The surface this antibody covers is mostly helical and rich in charged side chains. It belongs to an alkylhydroperoxidase-like protein of the AhpD family from Thermodesulfobacteriota.

Target: MAEKQIEIHKQIGENWGTYMKLMPEVGDLYDQFHGEVYKDGTVKAKEKRLMAIVGALVSGCRACMLYQTKEALNLGATVDEILETCAVAISLGGTMAAGEATHIMGFLKELGKID

Starting antibody Fv: VH: EVQLQESGPSLVKPSQTLSLTCSVTGDSITKTNWSWIRKFPGNKLEYMGYISLLGSTDYHPSLKSRISITRDTSKNQYYLQLNSVTTEDTATYYCARYRLDYWGQGTSVTVSS VL: DIVLTQSPATLSVTPGDSVSLSCRASQSVDQKLHWYQQKSHESPRLLIKYVDALESGIPSRFSGSGSGTDFTLSINSVETEDFGMYFCQQNYNPLPTFGGGTKLEIK

The two are predicted to dock like this:
């Protein structure tokens, strides 16, 4: 079967939910920390998600890059903003980050954002 | 056992500020986030906002211009201020812990002339 | 905001009946969907967290199911103490939202 980024994103969300159910005190602390980091501040929430895509690409975190891309889109990020964000990651992570960015291209295609 | 208790006036005039206190025992308000929720006549619940374990806040967009949540860590209390109230703010007000697993008993507030 | 739509608005039953209450979300909330009971003159009480995990002290006649956008609270053999309001609540986003509620009442 072909690898679908949408399916991976769905499975990661479901499996993280399973971890939260099994370890609720750890999950509660993580959610509260996440909320503090990503809410609007001097840097707006959308821009924080774009910054997080860079971090995900240079670290090779597939779960992170799909999740953060989806959250950026939910906050109104454009395809052009995501593409420029990938370029920033490639400038820092070279060919490895470029390879990871192909997963974001697949995800955007599956979501109907690009051809 | 964690317990929350709301206190404050039961009647507030239009255009005034509603001020409520939540007193917390059995847990520290610096260990987690703490919420204010209200229930309107007709049984609709609205999440108003929270004060975080670090003391920062976040609010429902419709209330952002007139709500303030603060705390006093030495008293283990946190507070709601709602400015410029109207009759539409008549509700039962609850304080609650982050997971919404522990709630206060609620305090009924009527906004009327 | 994520809108939670509960149906039916009112459900009239006889003690001993088994019932299902629906909650539908305007977008996926993964497993971050929770159920509350509120009786007259009481505070809301958490029944079920994360779709299907019973809170401590809640009778086993309550159960939850569903995923993504469609969720169900089931009560097997309703008892007289079960009458009241039922709300679903999501915390997928930083600010939670509640459903409009289902009133469970005696027929």
């Amino acid at each position: 079967m072909a690898e679908k980024q949408i399916e991976i994103h769905k499975q990661i969300g479901e499996n993280w939910g399973t971890y939260m159910k099994l370890m609720p005190e750890v999950g509660d602390l993580y959610d509260q920390f996440h909320g503090e980091v990503y809410k609007d501040g001097t840097v707006k929430a959308k821009e924080k998600r774009l910054m997080a895509i860079v971090g995900a690409l240079v670290s090779g975190c597939r779960a992170c890059m799909l999740y953060q891309t989806k959250e950026a889109l939910n906050l109104g990020a454009t395809v052009d903003e995501i593409l420029e964000t990938c370029a920033v990651a490639i400038s820092l992570g070279g060919t490895m980050a470029a390879g990871e960015a192909t997963h974001i291209m697949g995800f955007l295609k599956e979501l109907g954002k690009i051809d | 056992e964690v317990q929350l208790q709301e206190s404050g006036p039961s009647l507030v005039k239009p255009s005034q500020t509603l001020s409520l206190t939540c007193s917390v025992t059995g847990d520290s308000i610096t260990k987690t986030n703490w919420s204010w929720i209200r229930k309107f006549p007709g049984n609709k619940l609205e999440y108003m906002g929270y004060i975080s374990l670090l003391g920062s806040t976040d609010y429902h967009p419709s209330l952002k211009s007139r709500i303030s949540i603060t705390r006093d860590t030495s008293k283990n209390q946190y507070y709601l201020q709602l400015n410029s109230v109207t009759t539409e703010d008549t509700a039962t007000y609850y304080c609650a812990r982050y997971r919404l697993d522990y709630w206060g008993q609620g305090t009924s507030v009527t906004v009327s002339s | 905001d994520i809108v939670l739509t509960q149906s039916p608005a009112t459900l009239s039953v006889t003690p001993g009946d088994s019932v299902s209450l629906s909650c539908r979300a305007s977008q996926s909330v993964d497993q971050k969907l929770h159920w509350y009971q509120q009786k007259s003159h009481e505070s809301p009480r958490l029944l079920i967290k994360y779709v299907d995990a019973l809170e401590s002290g809640i009778p086993s006649r309550f159960s939850g199911s569903g995923s993504g956008t469609d969720f169900t609270l089931s009560i097997n053999s309703v008892e007289t103490e079960d009458f009241g309001m039922y709300f679903c609540q999501q915390n997928y986003n930083p600010l939670p939202t509640f459903g409009g509620g289902t009133k469970l009442e005696i027929k």

Every effect described here is judged from the interface of a computed structure, and nothing is measured. Numbering runs sequentially along each chain. Antibody residues are marked VH or VL, and unmarked ones are the target's. Each candidate is built on, and compared with, the best design so far, called the reference.

Q: Up, down or flat: where does predicted binding go with methionine in place of VH Tyr98 and leucine in place of VL Tyr92?

A: Down. VH Tyr98, in CDR-H3, lies against Asp28 and Gln32, while methionine keeps only Gln32. VL Tyr92 hydrogen-bonds to Glu71, which leucine cannot do. Either loss could matter.

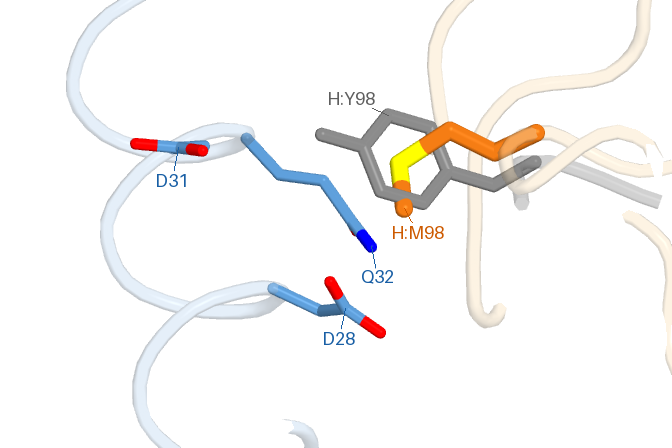
Methionine in place of VH Tyr98 near Asp28, Asp31 and Gln32, with the old side chain gray, the new one orange and target residues blue. Here and below, any dashes link polar atoms that lie close in one sampled model; the description keeps to bonds found in a majority of the models.

Q: Is the binder improved by proline in place of VH Arg99 and tyrosine in place of VL Asn93?

A: It appears not; predicted binding hardly changes. Proline gives up a salt bridge to Asp28. The CDR-L3 tyrosine rests on His34 and Gly35 and hydrogen-bonds to the Gly35 backbone, where asparagine had no lasting contact. Gain and loss may cancel, and the reference stays.

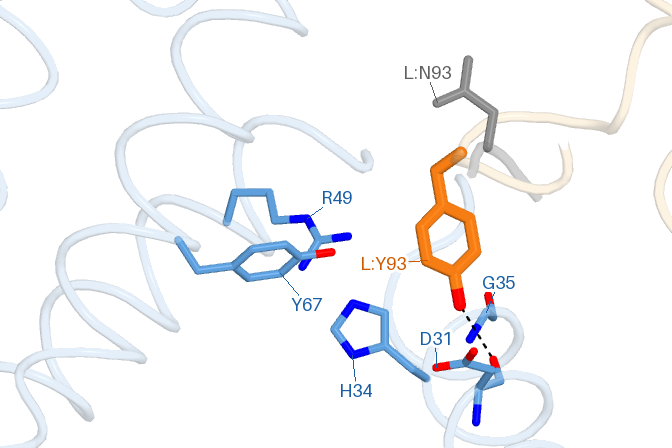
Tyrosine in place of VL Asn93, near His34 and Gly35.

Q: Would a candidate bind better or worse with valine in place of VH Thr32, glutamine in place of VH Tyr98 and glutamate in place of VL Tyr50?

A: Far worse, by prediction. No reliable pose emerges, so only the old contacts offer clues. Valine cannot make the threonine's hydrogen bond to Gln32, and two interface rings disappear. Glutamate may also suit the spot poorly, since VL Tyr50 covers Met20 and Lys21 near acidic Asp28.

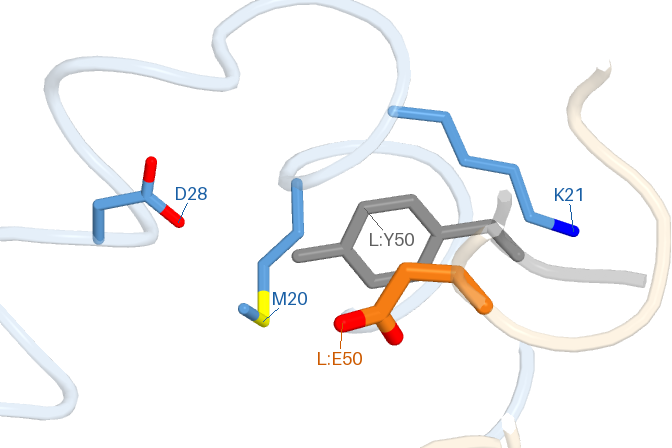
Glutamate in place of VL Tyr50, with Met20, Lys21 and Asp28.

Q: Does predicted binding go up, down or stay flat with serine in place of VH Tyr98, methionine in place of VL Tyr50 and glutamate in place of VL Asp52?

A: Down. In CDR-L2, methionine still covers Met20 and Lys21, and glutamate keeps the salt bridge to Lys21. Serine, however, scarcely reaches Asp28 and Gln32. The missing VH ring is a plausible cause, though CDR-L1 also loses contacts with Gly13 and Glu14.

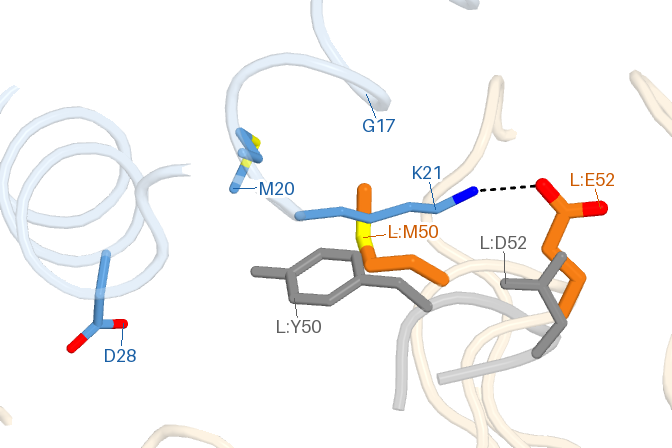
Methionine and glutamate in place of VL Tyr50 and VL Asp52, near Met20 and Lys21.

Q: Do phenylalanine in place of VH Leu54, asparagine in place of VH Ser56 and proline in place of VL Asp30 improve the binder?

A: It appears not; predicted binding worsens. Phenylalanine meets Glu36 as leucine did, and proline touches Glu14 as well as Gly13. But VH Ser56, in CDR-H2, hydrogen-bonds to both Glu36 and Lys39, and asparagine holds only Glu36. A small hydroxyl may fit that pair best.

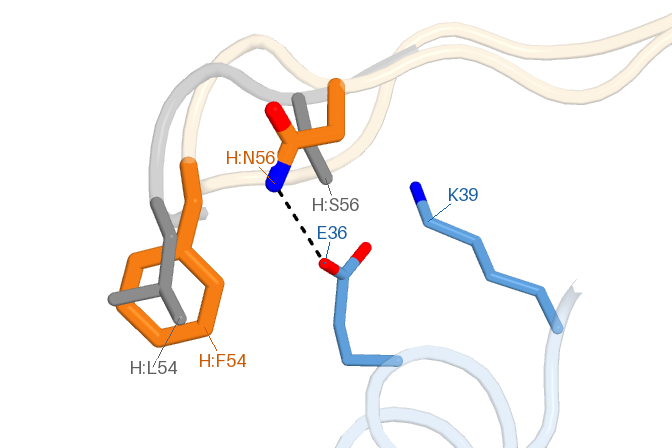
Asparagine and phenylalanine in place of VH Ser56 and VH Leu54, beside Glu36 and Lys39.

Q: Would binding be better or worse with arginine in place of VH Trp34, methionine in place of VL Gln31 and tyrosine in place of VL Asn93?

A: Better than the reference, as modelled, and all three carry forward. Tyrosine now lies along Gly35, Tyr38 and Lys39, hydrogen-bonding to the backbone of the latter two. Methionine trades glutamine's hydrogen bonds to Glu14 and Lys21 for packing against Glu14. Neither residue at VH 34 holds the target. The tyrosine's reach may help, but it is not tested alone.

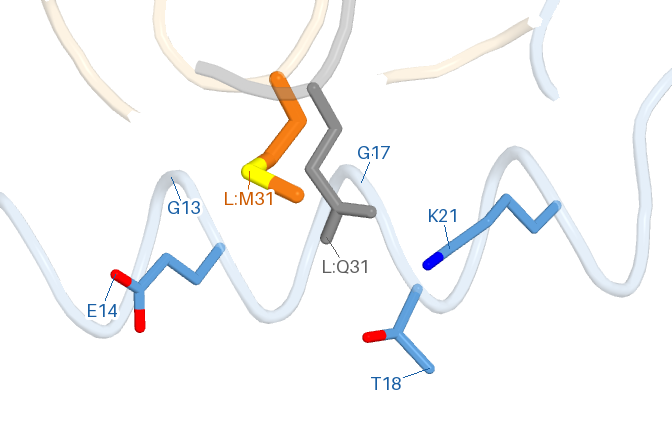
Methionine in place of VL Gln31, near Glu14, Gly17 and Lys21.

Q: Up, down or flat: what is predicted for isoleucine in place of VH Leu54, proline in place of VH Arg99 and alanine in place of VL Val51?

A: Up, making this the new reference. The mutated residues do not explain it: isoleucine only grazes Glu36, proline again drops the Asp28 salt bridge, and VL 51 stays out of contact. The benefit may be indirect, as hydrogen bonds form from VH Tyr50 to Glu36, replacing that of VH Ser52, and from framework VL Ser67 to Glu14.

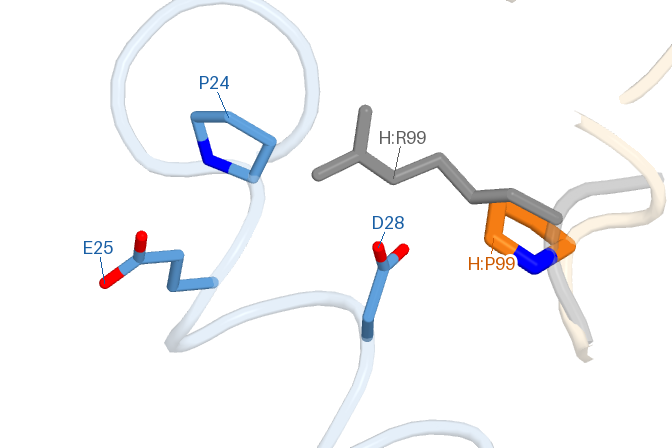
Proline in place of VH Arg99, near Pro24, Glu25 and Asp28.

Q: Is the binder improved by aspartate in place of VH Asn33 and tryptophan in place of VH Thr57?

A: It appears not; the prediction is far worse, with no trustworthy pose. VH Asn33 sits against Gln32 and VH Thr57 bonds to Lys39, both with hydrogen bonds involving backbone. Such close approaches may leave little room for a bulky ring, or for another negative charge facing an acidic helix.

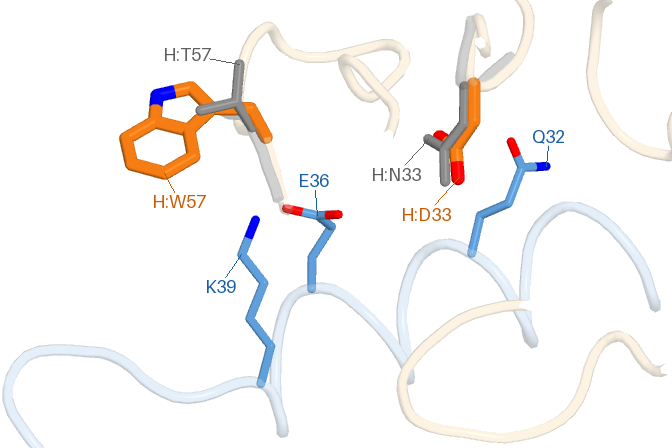
Aspartate and tryptophan in place of VH Asn33 and VH Thr57, laid onto the reference pose near Gln32, Glu36 and Lys39.

Q: Would binding be better or worse with aspartate in place of VH Ser56, lysine in place of VH Thr57 and asparagine in place of VH Tyr98?

A: Much worse, the model suggests. Aspartate forms a salt bridge with Lys39 but sits close to the like charge of Glu36, whereas neutral serine bonds to both. Lysine preserves the backbone bond to Lys39. Asparagine leaves Asp28 and only brushes Gln32. Repulsion and lost packing probably both contribute.

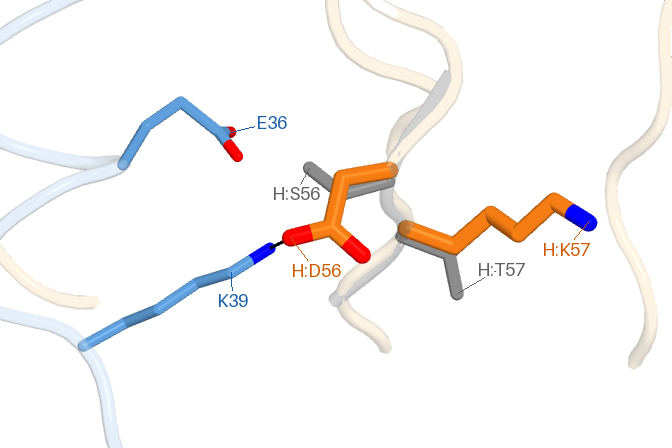
Aspartate and lysine in place of VH Ser56 and VH Thr57, beside Glu36 and Lys39.

Q: Is predicted binding up, down or flat with valine in place of VH Leu53, phenylalanine in place of VH Tyr98 and arginine in place of VL Lys32?

A: Down. Phenylalanine keeps the packing on Asp28 and Gln32, and arginine keeps the salt bridge to Asp31, but the shorter valine nearly loses Gln32. Elsewhere, VH Tyr50 lets go of Glu36, and VL Tyr93 leaves Glu71, its partner in the reference. No single mutation can be blamed.

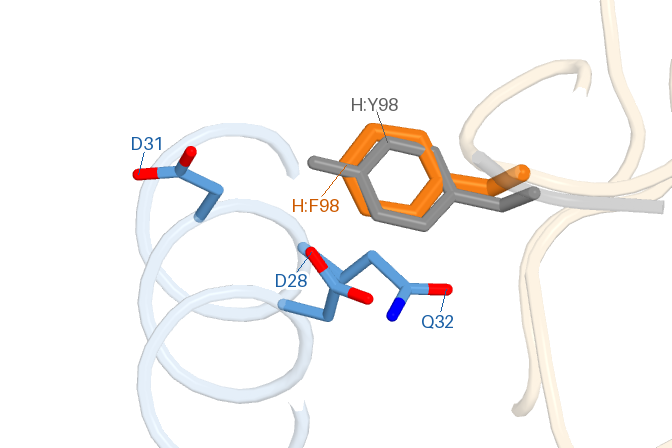
Phenylalanine in place of VH Tyr98, near Asp28, Asp31 and Gln32.

Q: Do glutamine in place of VL Asn91 and alanine in place of VL Pro96 improve the binder?

A: It appears so; predicted binding improves, and both join the reference. Neither position has a steady target contact before or after, and VL Tyr93 even loses a hydrogen bond to Asn74. The contacts offer no explanation, though CDR-L3 may settle into a more suitable shape.

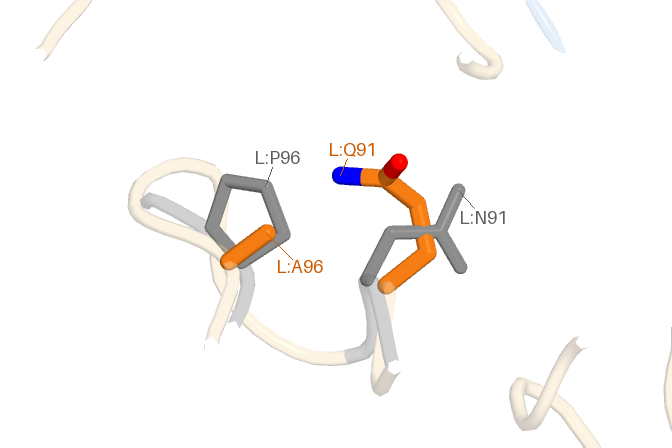
Glutamine and alanine in place of VL Asn91 and VL Pro96, with no target residue close enough to draw.

Q: Would a candidate bind better or worse with serine in place of VH Tyr50, glycine in place of VH Ser56 and glycine in place of VL Tyr93?

A: Far worse, as computed. Serine does not reach Glu36 as VH Tyr50 did, glycine has no hydroxyl for Glu36 and Lys39, and the VL Tyr93 packing and hydrogen bond at Glu71 vanish. Stripping these side chains likely loosens both chains' hold.

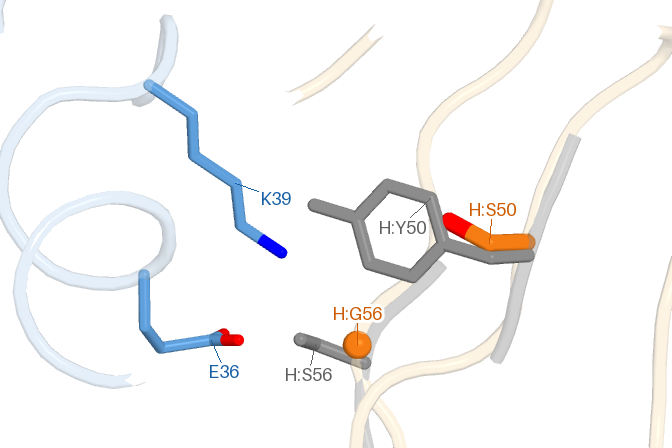
Glycine and serine in place of VH Ser56 and VH Tyr50, near Glu36 and Lys39.

Q: Up, down or flat: how does predicted binding respond to phenylalanine in place of VL Tyr50 and asparagine in place of VL Asp52?

A: Down. Phenylalanine still covers Met20 and Lys21 but lacks the hydroxyl that, in this reference, bonds to Asp28. Asparagine turns the Lys21 salt bridge into a neutral hydrogen bond. Shapes are largely preserved, which suggests that the hydroxyl, the charge or both matter.

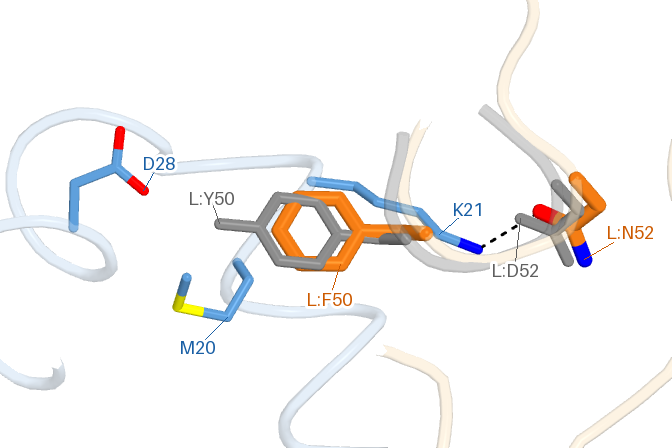
Phenylalanine and asparagine in place of VL Tyr50 and VL Asp52, with Met20, Lys21 and Asp28.

Q: Is the binder improved by glycine in place of VH Ser56, phenylalanine in place of VL Lys32 and asparagine in place of VL Tyr93?

A: It appears not; predicted binding falls sharply, and the model cannot place the antibody with confidence. The old side chains held Glu36 and Lys39, Asp31, and Glu71, respectively. Losing polar anchors across the site may be too much at once.

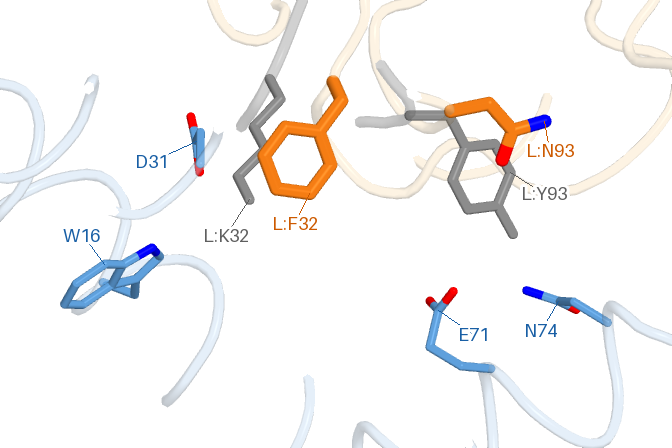
Phenylalanine and asparagine in place of VL Lys32 and VL Tyr93, with Trp16, Asp31, Glu71 and Asn74.

Q: Would binding be better or worse with tyrosine in place of VL Lys32 and valine in place of VL Ala53?

A: Far worse, by prediction. Tyrosine packs against Asp31 and hydrogen-bonds to it and Trp16, but the salt bridge is gone. Valine touches Lys21 as alanine did, while VL Ser67 loses its bond to Glu14. The new contacts seem a poor substitute for positive charge, although valine's bulk could contribute.

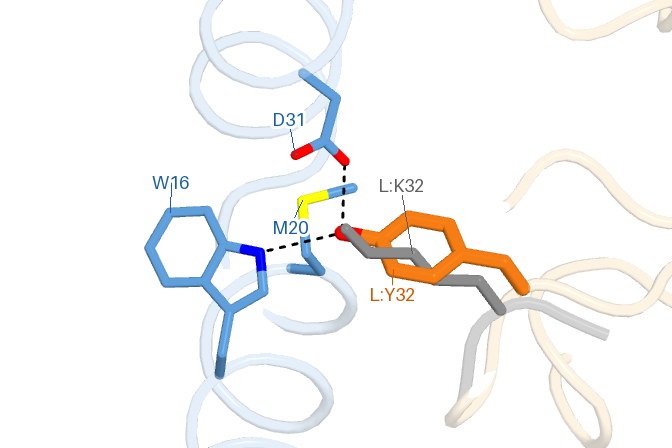
Tyrosine in place of VL Lys32, near Trp16, Met20 and Asp31.

The best design overall is the reference that gained VL Gln91 and VL Ala96. It also carries VH Arg34, VH Ile54, VH Pro99, VL Met31, VL Ala51 and VL Tyr93. Its interface is modelled with confidence, and it is predicted to bind far better than the start.

Final design: VH: EVQLQESGPSLVKPSQTLSLTCSVTGDSITKTNRSWIRKFPGNKLEYMGYISLIGSTDYHPSLKSRISITRDTSKNQYYLQLNSVTTEDTATYYCARYPLDYWGQGTSVTVSS VL: DIVLTQSPATLSVTPGDSVSLSCRASQSVDMKLHWYQQKSHESPRLLIKYADALESGIPSRFSGSGSGTDFTLSINSVETEDFGMYFCQQQYYPLATFGGGTKLEIK

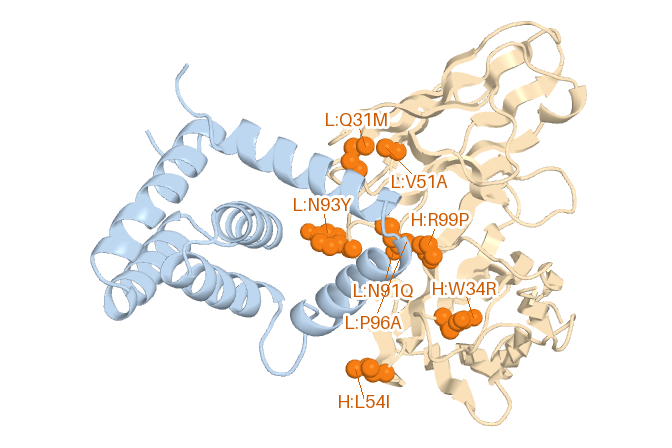
The whole final complex, with the target pale blue, the binder pale orange and side chains that differ from the start as orange spheres.

For this target, the predictions favor complementary charges at VL Lys32, facing Asp31, and VL Asp52, facing Lys21. They favor tyrosines that both pack and hydrogen-bond: VL Tyr50 across Met20, Lys21 and Asp28, and VL Tyr92 and VL Tyr93 at Glu71. Gln32 is best met by VH Asn33, VH Leu53 and the ring of VH Tyr98. The Glu36 and Lys39 pair suits neutral hydroxyls, from VH Tyr50 at Glu36 and VH Ser56 at both.

The predictions discourage shrinking these side chains, putting an acid beside Glu36 or swapping VL Lys32 for an aromatic ring, though each lesson comes from combined mutations. The VH Arg99 salt bridge appears dispensable, and positions that never hold the target are worth varying, since every improved candidate changes at least one.